Designing a minibinder for a pyridoxamine 5'-phosphate oxidase family protein

The target is a pyridoxamine 5'-phosphate oxidase family protein.

Target sequence: MALSKEEREQFLAEPHTAALSVSAGDKRGPLTVPVWYQYAPGGEPWVLTGEGSRKHRLIETQGEFTLMVQRLDPTVRYVAVDGPVSRIEPGTDELLVEVTKRYLPPEAVEPYLEIARREHGPSVVIHMKPEHWLSADLGGF

Starting binder sequence: GKKSKKETIEAYGKLPYAFIHGSGEIPPEFAGLSIEELLKKIDENSDAMSPSMTEFMKKFFSQLAQMFGLKNLKELAETIKDLQ

Folding the sequences together gives this model.
């Protein structure tokens, strides 16, 4: 059963690991990878990714991408949203810390950031205007 | 040797980075584990991890296994790195 507007926005606002999907051209399926993202109801989701990464390059070329999130407990539920890129800006340490704290329990944040700060080159933050939604709640199993 | 709660949380807390950012650096104690073996190792170390950390780790890797049909953590991390 599809979710209401309020339900799908609230579900996307929860820190689920998302599948990001972006077209990779006419002769192959889309690039599909796990990502972390930020979202508040009524707003635009954003992702933080390496400058020049394949995700970044394909999103720039295609001008649009999809995020899909799910859970299995207490009921099976998923939400997918797609739309055009609204802006791309330089990433910042503050955005990295924000998204890290969104997903990780407090005690794991600094171990994660230790690697992220050492391993990261320049990053970008990519915002998307959420235009098309697909959602379902399939109940408990 | 003594492996403290802090040391355990630090080791496990570094794992999600490899899968979200496609880095190839998986700590040796986890390299080559299947998802099933990792979930068992998480349970075996639950006394050293908080309830929230245990729940996060199990949920995160269960979801990745579902998304990608995973058999081996090293191969998954390398696949994701190649896709970056």
């Amino acid at each position: 059963m599809a979710l209401s507007k309020e339900e799908r926005e609230q579900f996307l606002a929860e820190p689920h690991t998302a599948a990001l999907s972006v077209s990779a051209g006419d002769k192959r399926g889309p690039l599909t990878v796990p990502v972390w993202y930020q979202y508040a109801p009524g707003g635009e989701p954003w992702v933080l990714t390496g400058e020049g990464s394949r995700k970044h390059r394909l999103i720039e070329t295609q001008g649009e991408f999809t995020l899909m999130v799910q859970r299995l407990d207490p009921t099976v539920r998923y939400v997918a949203v797609d739309g055009p890129v609204s802006r791309i800006e330089p990433g910042t340490d503050e955005l990295l810390v924000e998204v890290t704290k969104r997903y990780l329990p407090p005690e794991a944040v600094e171990p994660y950031l230790e690697i992220a700060r050492r391993e990261h080159g320049p990053s970008v933050v990519i915002h998307m205007k959420p235009e098309h939604w697909l959602s379902a709640d399939l109940g408990g199993f | 040797g003594k492996k403290s709660k802090k040391e355990t949380i630090e080791a496990y807390g570094k794992l999600p980075y490899a899968f979200i950012h496609g880095s190839g650096e998986i700590p040796p104690e986890f390299a080559g584990l299947s998802i099933e073996e990792l979930l068992k190792k998480i349970d075996e170390n639950s006394d050293a991890m908080s309830p929230s950390m245990t729940e996060f780790m199990k949920k995160f890797f269960s979801q990745l296994a579902q998304m990608f049909g995973l058999k081996n953590l090293k191969e998954l991390a390398e696949t994701i790195k190649d896709l970056q």

Nothing here is measured in an assay; every structure and every effect on binding is a model's prediction.

What happens if we change the binder's glutamate 10 to glutamine, in helix 1? Predicted affinity increases. Glu10 only grazes the target's Pro111, whereas Gln10 hydrogen bonds to that proline's backbone and to the target's Glu114, and rests against Pro111 and Ile115. An amide can donate hydrogen bonds where a carboxylate cannot, which may help in this particular sequence. This variant becomes the parent sequence, the best design so far, on which changes are made and judged.

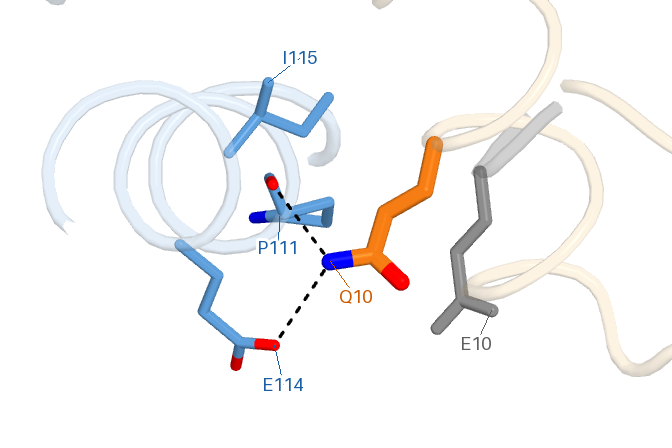
Glutamate 10 to glutamine, with the old side chain in gray, the new one in orange and the target's Pro111, Glu114 and Ile115 in blue. Only one of the repeated predictions is pictured each time, with dashes for its possible hydrogen bonds; some don't hold up in repeat predictions, and the text doesn't count them.

How does glycine 13 to leucine fare, a turn further along the same helix? It brings a predicted gain and joins the parent sequence. Gly13, lacking a side chain, hardly reaches the target's Tyr112 and Ile115. Leu13 lies against Ala108, Pro111 and Tyr112 on the target helix, although the binder's Lys6 and Ile9 give up some packing there. Leucine plausibly covers this largely nonpolar patch better, and it also favors a helix more than glycine does.

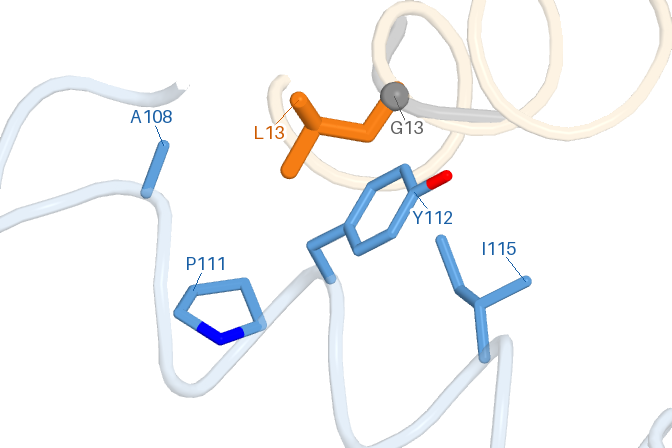
Glycine 13 to leucine, beside the target's Ala108, Pro111, Tyr112 and Ile115.

What would you expect from isoleucine 20 to glycine, also in helix 1? The variant scores below the parent sequence and is set aside. Ile20 sits against the target's Pro34, Val35 and Trp36, where a strand runs into a loop, while Gly20 makes only glancing contact with Val35, Trp36 and Leu48. Contacts appear elsewhere, including a salt bridge from the binder's Asp82 to the target's Arg28, but they apparently cannot replace the missing hydrophobic side chain.

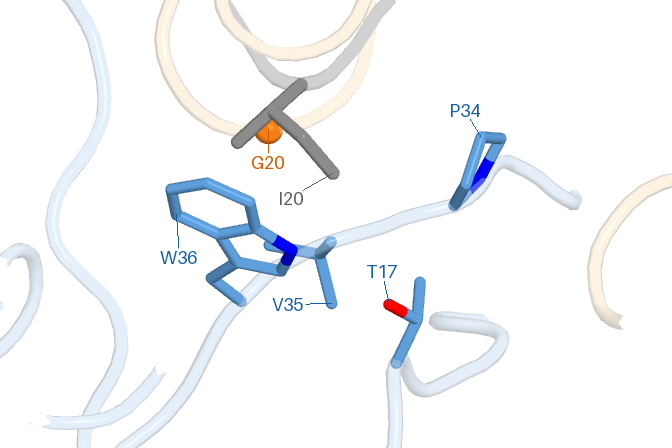
Isoleucine 20 to glycine, with the target's Thr17, Pro34, Val35 and Trp36.

Suppose one round combines glutamine 10 to glutamate, leucine 15 to phenylalanine and histidine 21 to lysine, all in helix 1: what follows? The predicted loss is large, and none is kept. Glu10 forms a salt bridge with the target's Arg118, but loses glutamine's hydrogen bonds and brings a like charge near Glu114. Binder position 15 has no lasting contact with either side chain. His21 hydrogen bonds to the target's Tyr112, whereas Lys21 loses that bond and only skims the surface. That could matter, but this round cannot separate the three changes.

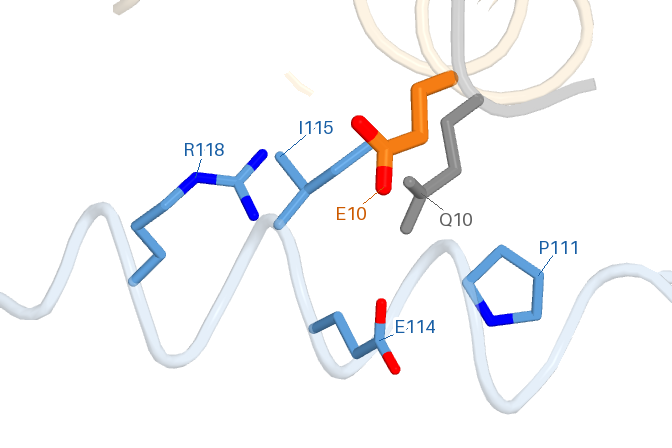
Glutamine 10 to glutamate, among the target's Pro111, Glu114, Ile115 and Arg118.

Over in helix 4, what does leucine 83 to tryptophan do? Predicted affinity stays about the same, so leucine remains. Leu83 lies on the target's strand residues Leu31 and Val33, and Trp83 lies on Val33 and Pro34. The bigger ring seems to trade one nonpolar contact for a comparable one.

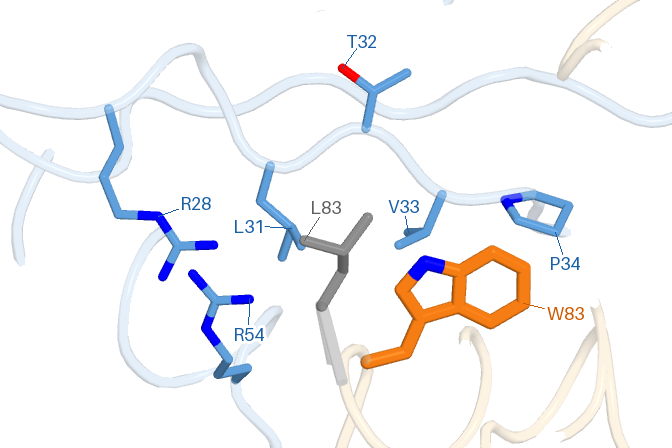
Leucine 83 to tryptophan, near the target's Leu31, Val33 and Pro34.

And how about isoleucine 20 to tryptophan? This variant is expected to be a far weaker binder, and it is dropped. Trp20 retains isoleucine's contacts with the target's Pro34, Val35 and Trp36 and even adds Thr17. However, the binder's Phe56 and Phe60 come away from Trp36, and its Lys14 from Ile115. A reasonable inference is that the bulky ring disturbs the fit of its neighbors, so more contact at one position need not improve the whole.

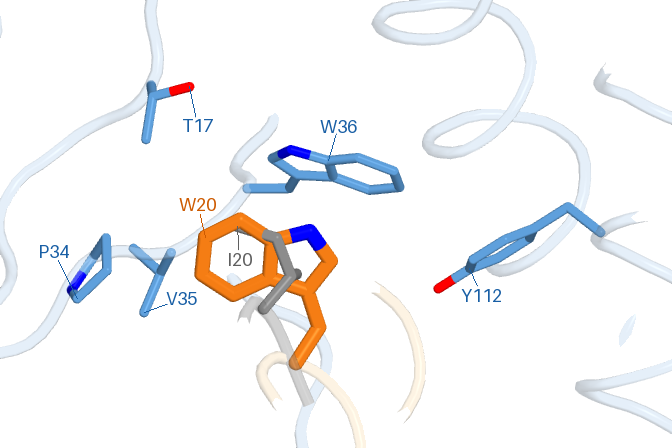
Isoleucine 20 to tryptophan, with the target's Thr17, Pro34, Val35, Trp36 and Tyr112.

Where does lysine 6 to isoleucine, early in helix 1, leave us? It scores about level with the parent sequence and is not adopted. Lys6 forms a salt bridge with the target's Glu114, while Ile6 finds no stable partner. The bridge appears to contribute little, as is common for charge pairs exposed to water.

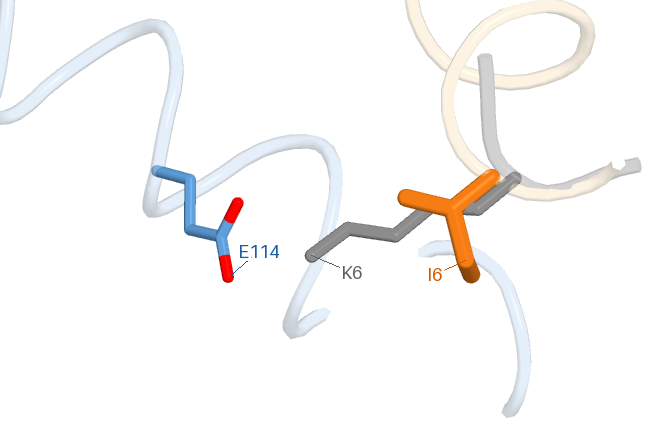
Lysine 6 to isoleucine, shown with the target's Glu114.

What comes of proline 28 to glutamate, in a binder loop? There is no appreciable predicted gain or loss, and proline stays. Neither residue is in steady contact with the target, which probably explains why the added charge and backbone freedom matter so little.

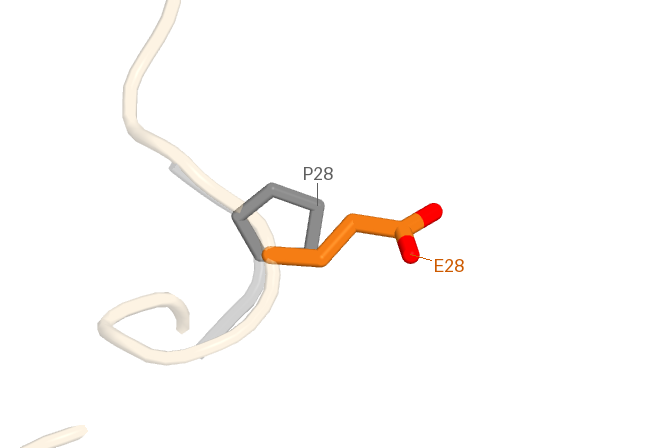
Proline 28 to glutamate, with no target residue near enough to draw.

How would you call isoleucine 80 to leucine, in helix 4? Predicted affinity is essentially unchanged, and the parent sequence stands. Although Ile80 meets the target's Pro34 in the starting design, it has no persistent contact in the current parent sequence, and neither does Leu80. Exchanging such similar side chains presumably gives the target little to distinguish.

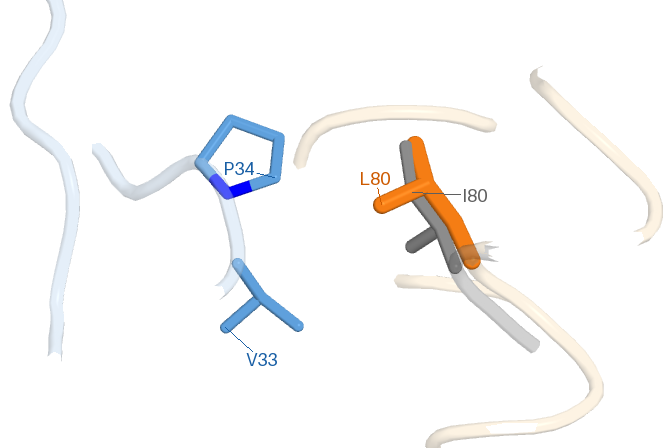
Isoleucine 80 to leucine, with the target's Val33 and Pro34.

What if we change glutamine 10 to glutamate on its own? It scores about even with the parent sequence, which keeps glutamine. Glu10 gives up the hydrogen bonds to the target's Pro111 and Glu114, and the binder's Lys6 loses its salt bridge. Yet Glu10 stays against the target's Ile115 and pairs with Arg118, which may compensate. Glutamine's earlier advantage thus seems to depend on its surroundings, which now include Leu13. This also suggests that the large predicted loss in the combined round involves Phe15, Lys21 or the combination.

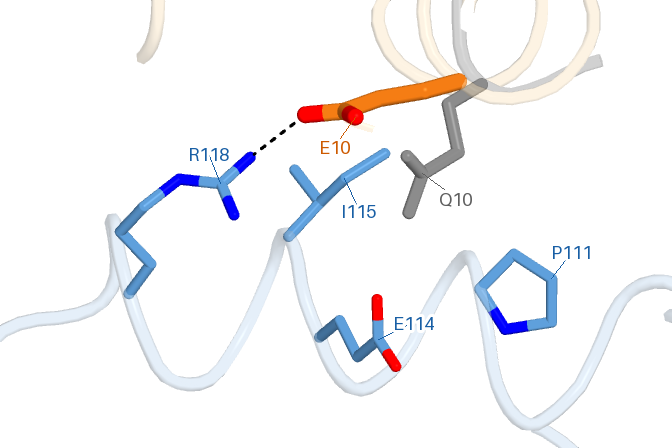
Glutamine 10 to glutamate, next to the target's Pro111, Glu114, Ile115 and Arg118.

What is your guess for isoleucine 20 to lysine? Predicted affinity decreases sharply, so isoleucine is retained. Lys20 still reaches the target's Trp36 and makes a backbone hydrogen bond with Lys55, but no longer covers Pro34 and Val35. The binder's His21 also loses its bond to Tyr112, and its Phe60 leaves Trp36. With glycine, tryptophan and lysine all scoring below isoleucine, this site appears to prefer a nonpolar side chain of moderate size.

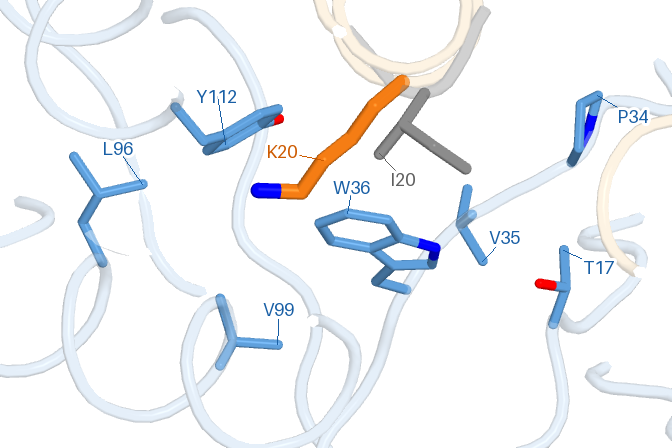
Isoleucine 20 to lysine, with target residues including Pro34, Val35, Trp36 and Tyr112.

How do threonine 8 to isoleucine, glutamine 10 to glutamate and histidine 21 to phenylalanine fare together in helix 1? They score far below the parent sequence and are discarded. The variant cannot be placed reliably on the target, so there are no new contacts to interpret. In the parent sequence, Thr8 has no regular target contact, and glutamate alone is tolerated in place of Gln10. Phenylalanine cannot make His21's hydrogen bond to the target's Tyr112, which makes that change a suspect, though it is not tested alone.

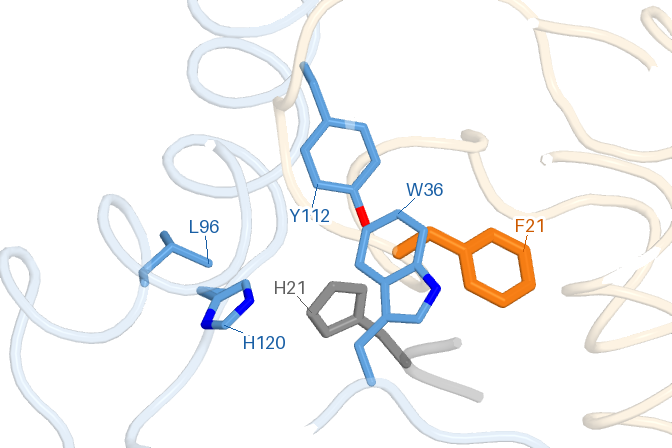
Histidine 21 to phenylalanine, with the variant overlaid on the parent sequence's pose beside the target's Trp36, Leu96, Tyr112 and His120.

What about a round spanning helices 1, 3 and 4, with proline 16 to isoleucine, methionine 67 to glutamine and aspartate 82 to tyrosine? The variant is expected to be a stronger binder, and all three changes enter the parent sequence. Pro16 only brushes the target's Tyr112, whereas Ile16 settles against Trp36. Asp82 scarcely meets the target's Arg54, whereas Tyr82 lies against Arg28 and Arg54, with a hydrogen bond to the former and a backbone hydrogen bond with the latter. Gln67, by contrast, gives up methionine's packing against the target's Ala19 and Gln70.

Isoleucine fits within a helix more readily than proline, and an aromatic ring pairs well with arginine, so either could contribute. The predicted gain, however, can be assigned only to the set.

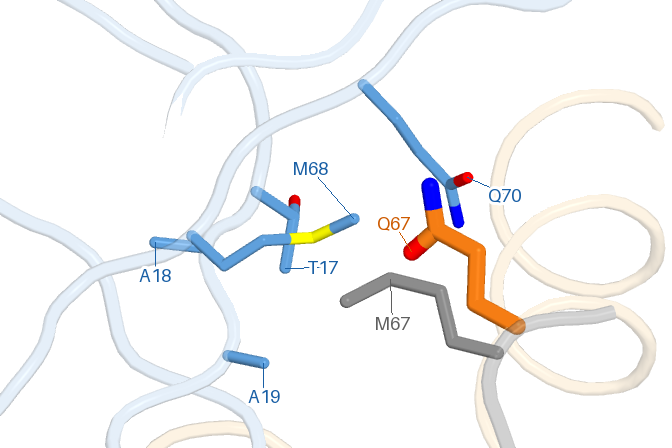
Methionine 67 to glutamine, near the target's Thr17, Ala18, Ala19, Met68 and Gln70.

What follows from combining leucine 13 to valine and phenylalanine 19 to lysine in helix 1 with methionine 53 to glutamine in helix 3? The result is a large predicted loss, and the parent sequence is unchanged. Beforehand, Leu13 covers the target's Ala108, Pro111 and Tyr112, Met53 lies along Pro105, Glu107 and Ala108, and Phe19 just grazes Pro34. Shortening one nonpolar side chain and making the others polar or charged could harm the interface or the binder's own fold. The variant has no trustworthy modelled placement, so contacts cannot settle the cause.

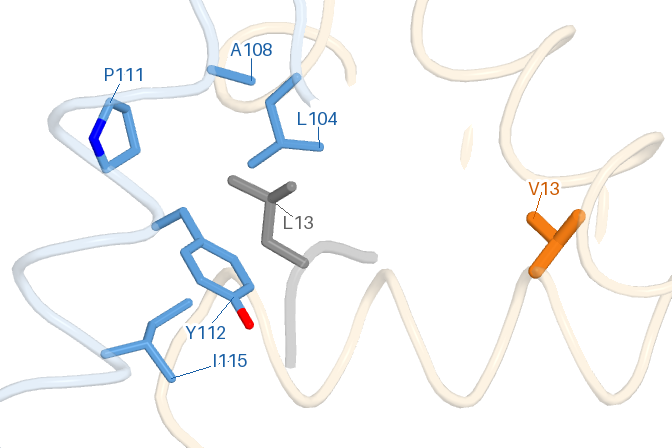
Leucine 13 to valine, with the variant overlaid on the parent sequence's pose near the target's Leu104, Ala108, Pro111, Tyr112 and Ile115.

Where would you put histidine 21 to tryptophan? It scores on a par with the parent sequence, and histidine stays. Trp21 preserves the hydrogen bond to the target's Tyr112, adds packing against Leu48, Thr49, His120 and Ser123, and makes a backbone hydrogen bond with Lys55. Both rings carry an NH group, so the shared bond to Tyr112 may be why either serves. The contacts do not explain why the extra packing brings no predicted gain.

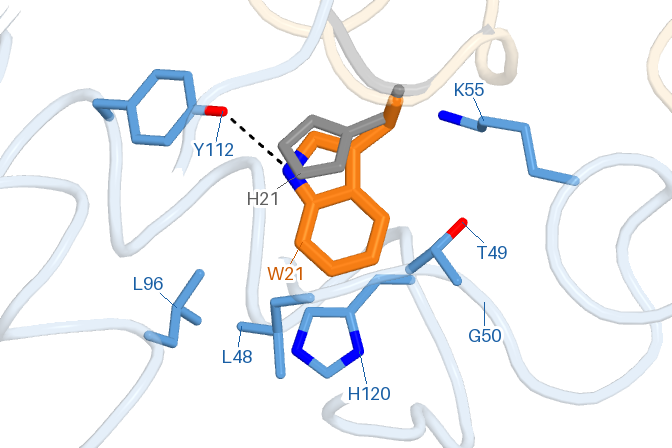
Histidine 21 to tryptophan, with target residues including Leu48, Thr49, Lys55, Tyr112 and His120.

How does phenylalanine 19 to tryptophan turn out? Predicted affinity holds roughly steady, and the change is not carried forward. Either ring makes only marginal contact with the target's Pro34, so the larger one seems to have little to offer, even though the binder's Phe60 regains contact with the target's Trp36.

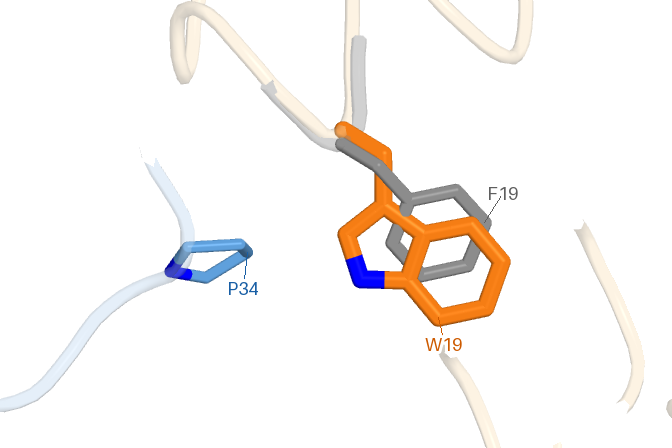
Phenylalanine 19 to tryptophan, beside the target's Pro34.

The best design overall carries glutamate 10 to glutamine, glycine 13 to leucine, proline 16 to isoleucine, methionine 67 to glutamine and aspartate 82 to tyrosine. It is expected to be a far stronger binder than the starting design, and its interface is predicted with confidence.

Final binder sequence: GKKSKKETIQAYLKLIYAFIHGSGEIPPEFAGLSIEELLKKIDENSDAMSPSMTEFMKKFFSQLAQQFGLKNLKELAETIKYLQ

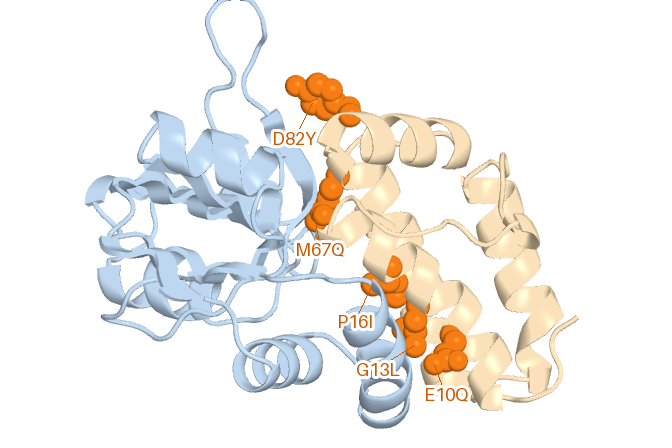
The whole final complex, with the target in pale blue, the binder in pale orange and the side chains that differ from the start as orange spheres.

So what does this target want from a binder? The predictions favor a largely nonpolar face on helix 1, with the binder's Leu13 and Tyr17 against the target helix around Tyr112, and its Ile16 and Ile20 against Trp36. Position 20 does best with a medium-sized hydrophobic side chain, and position 21 appears to suit a ring that can hydrogen bond to the target's Tyr112. Position 10 accepts glutamine or, with Leu13 present, glutamate.

In helix 3, the modelled interface uses nonpolar side chains: the binder's Met53 and Phe56 around the target's Pro105, and its Leu64 and Phe68 around Pro34. In helix 4, position 83 can be leucine or tryptophan against the target's Val33, while Tyr82, favored only as part of a set, meets Arg28 and Arg54.

The predictions argue against glycine, tryptophan or lysine at binder position 20, and against the combinations that put lysine or phenylalanine at 21 or reduce the nonpolar character of 13, 19 and 53 together. They show no benefit from the single changes at 6, 19, 28 and 80, and they favor well-fitted nonpolar contact over bulk alone.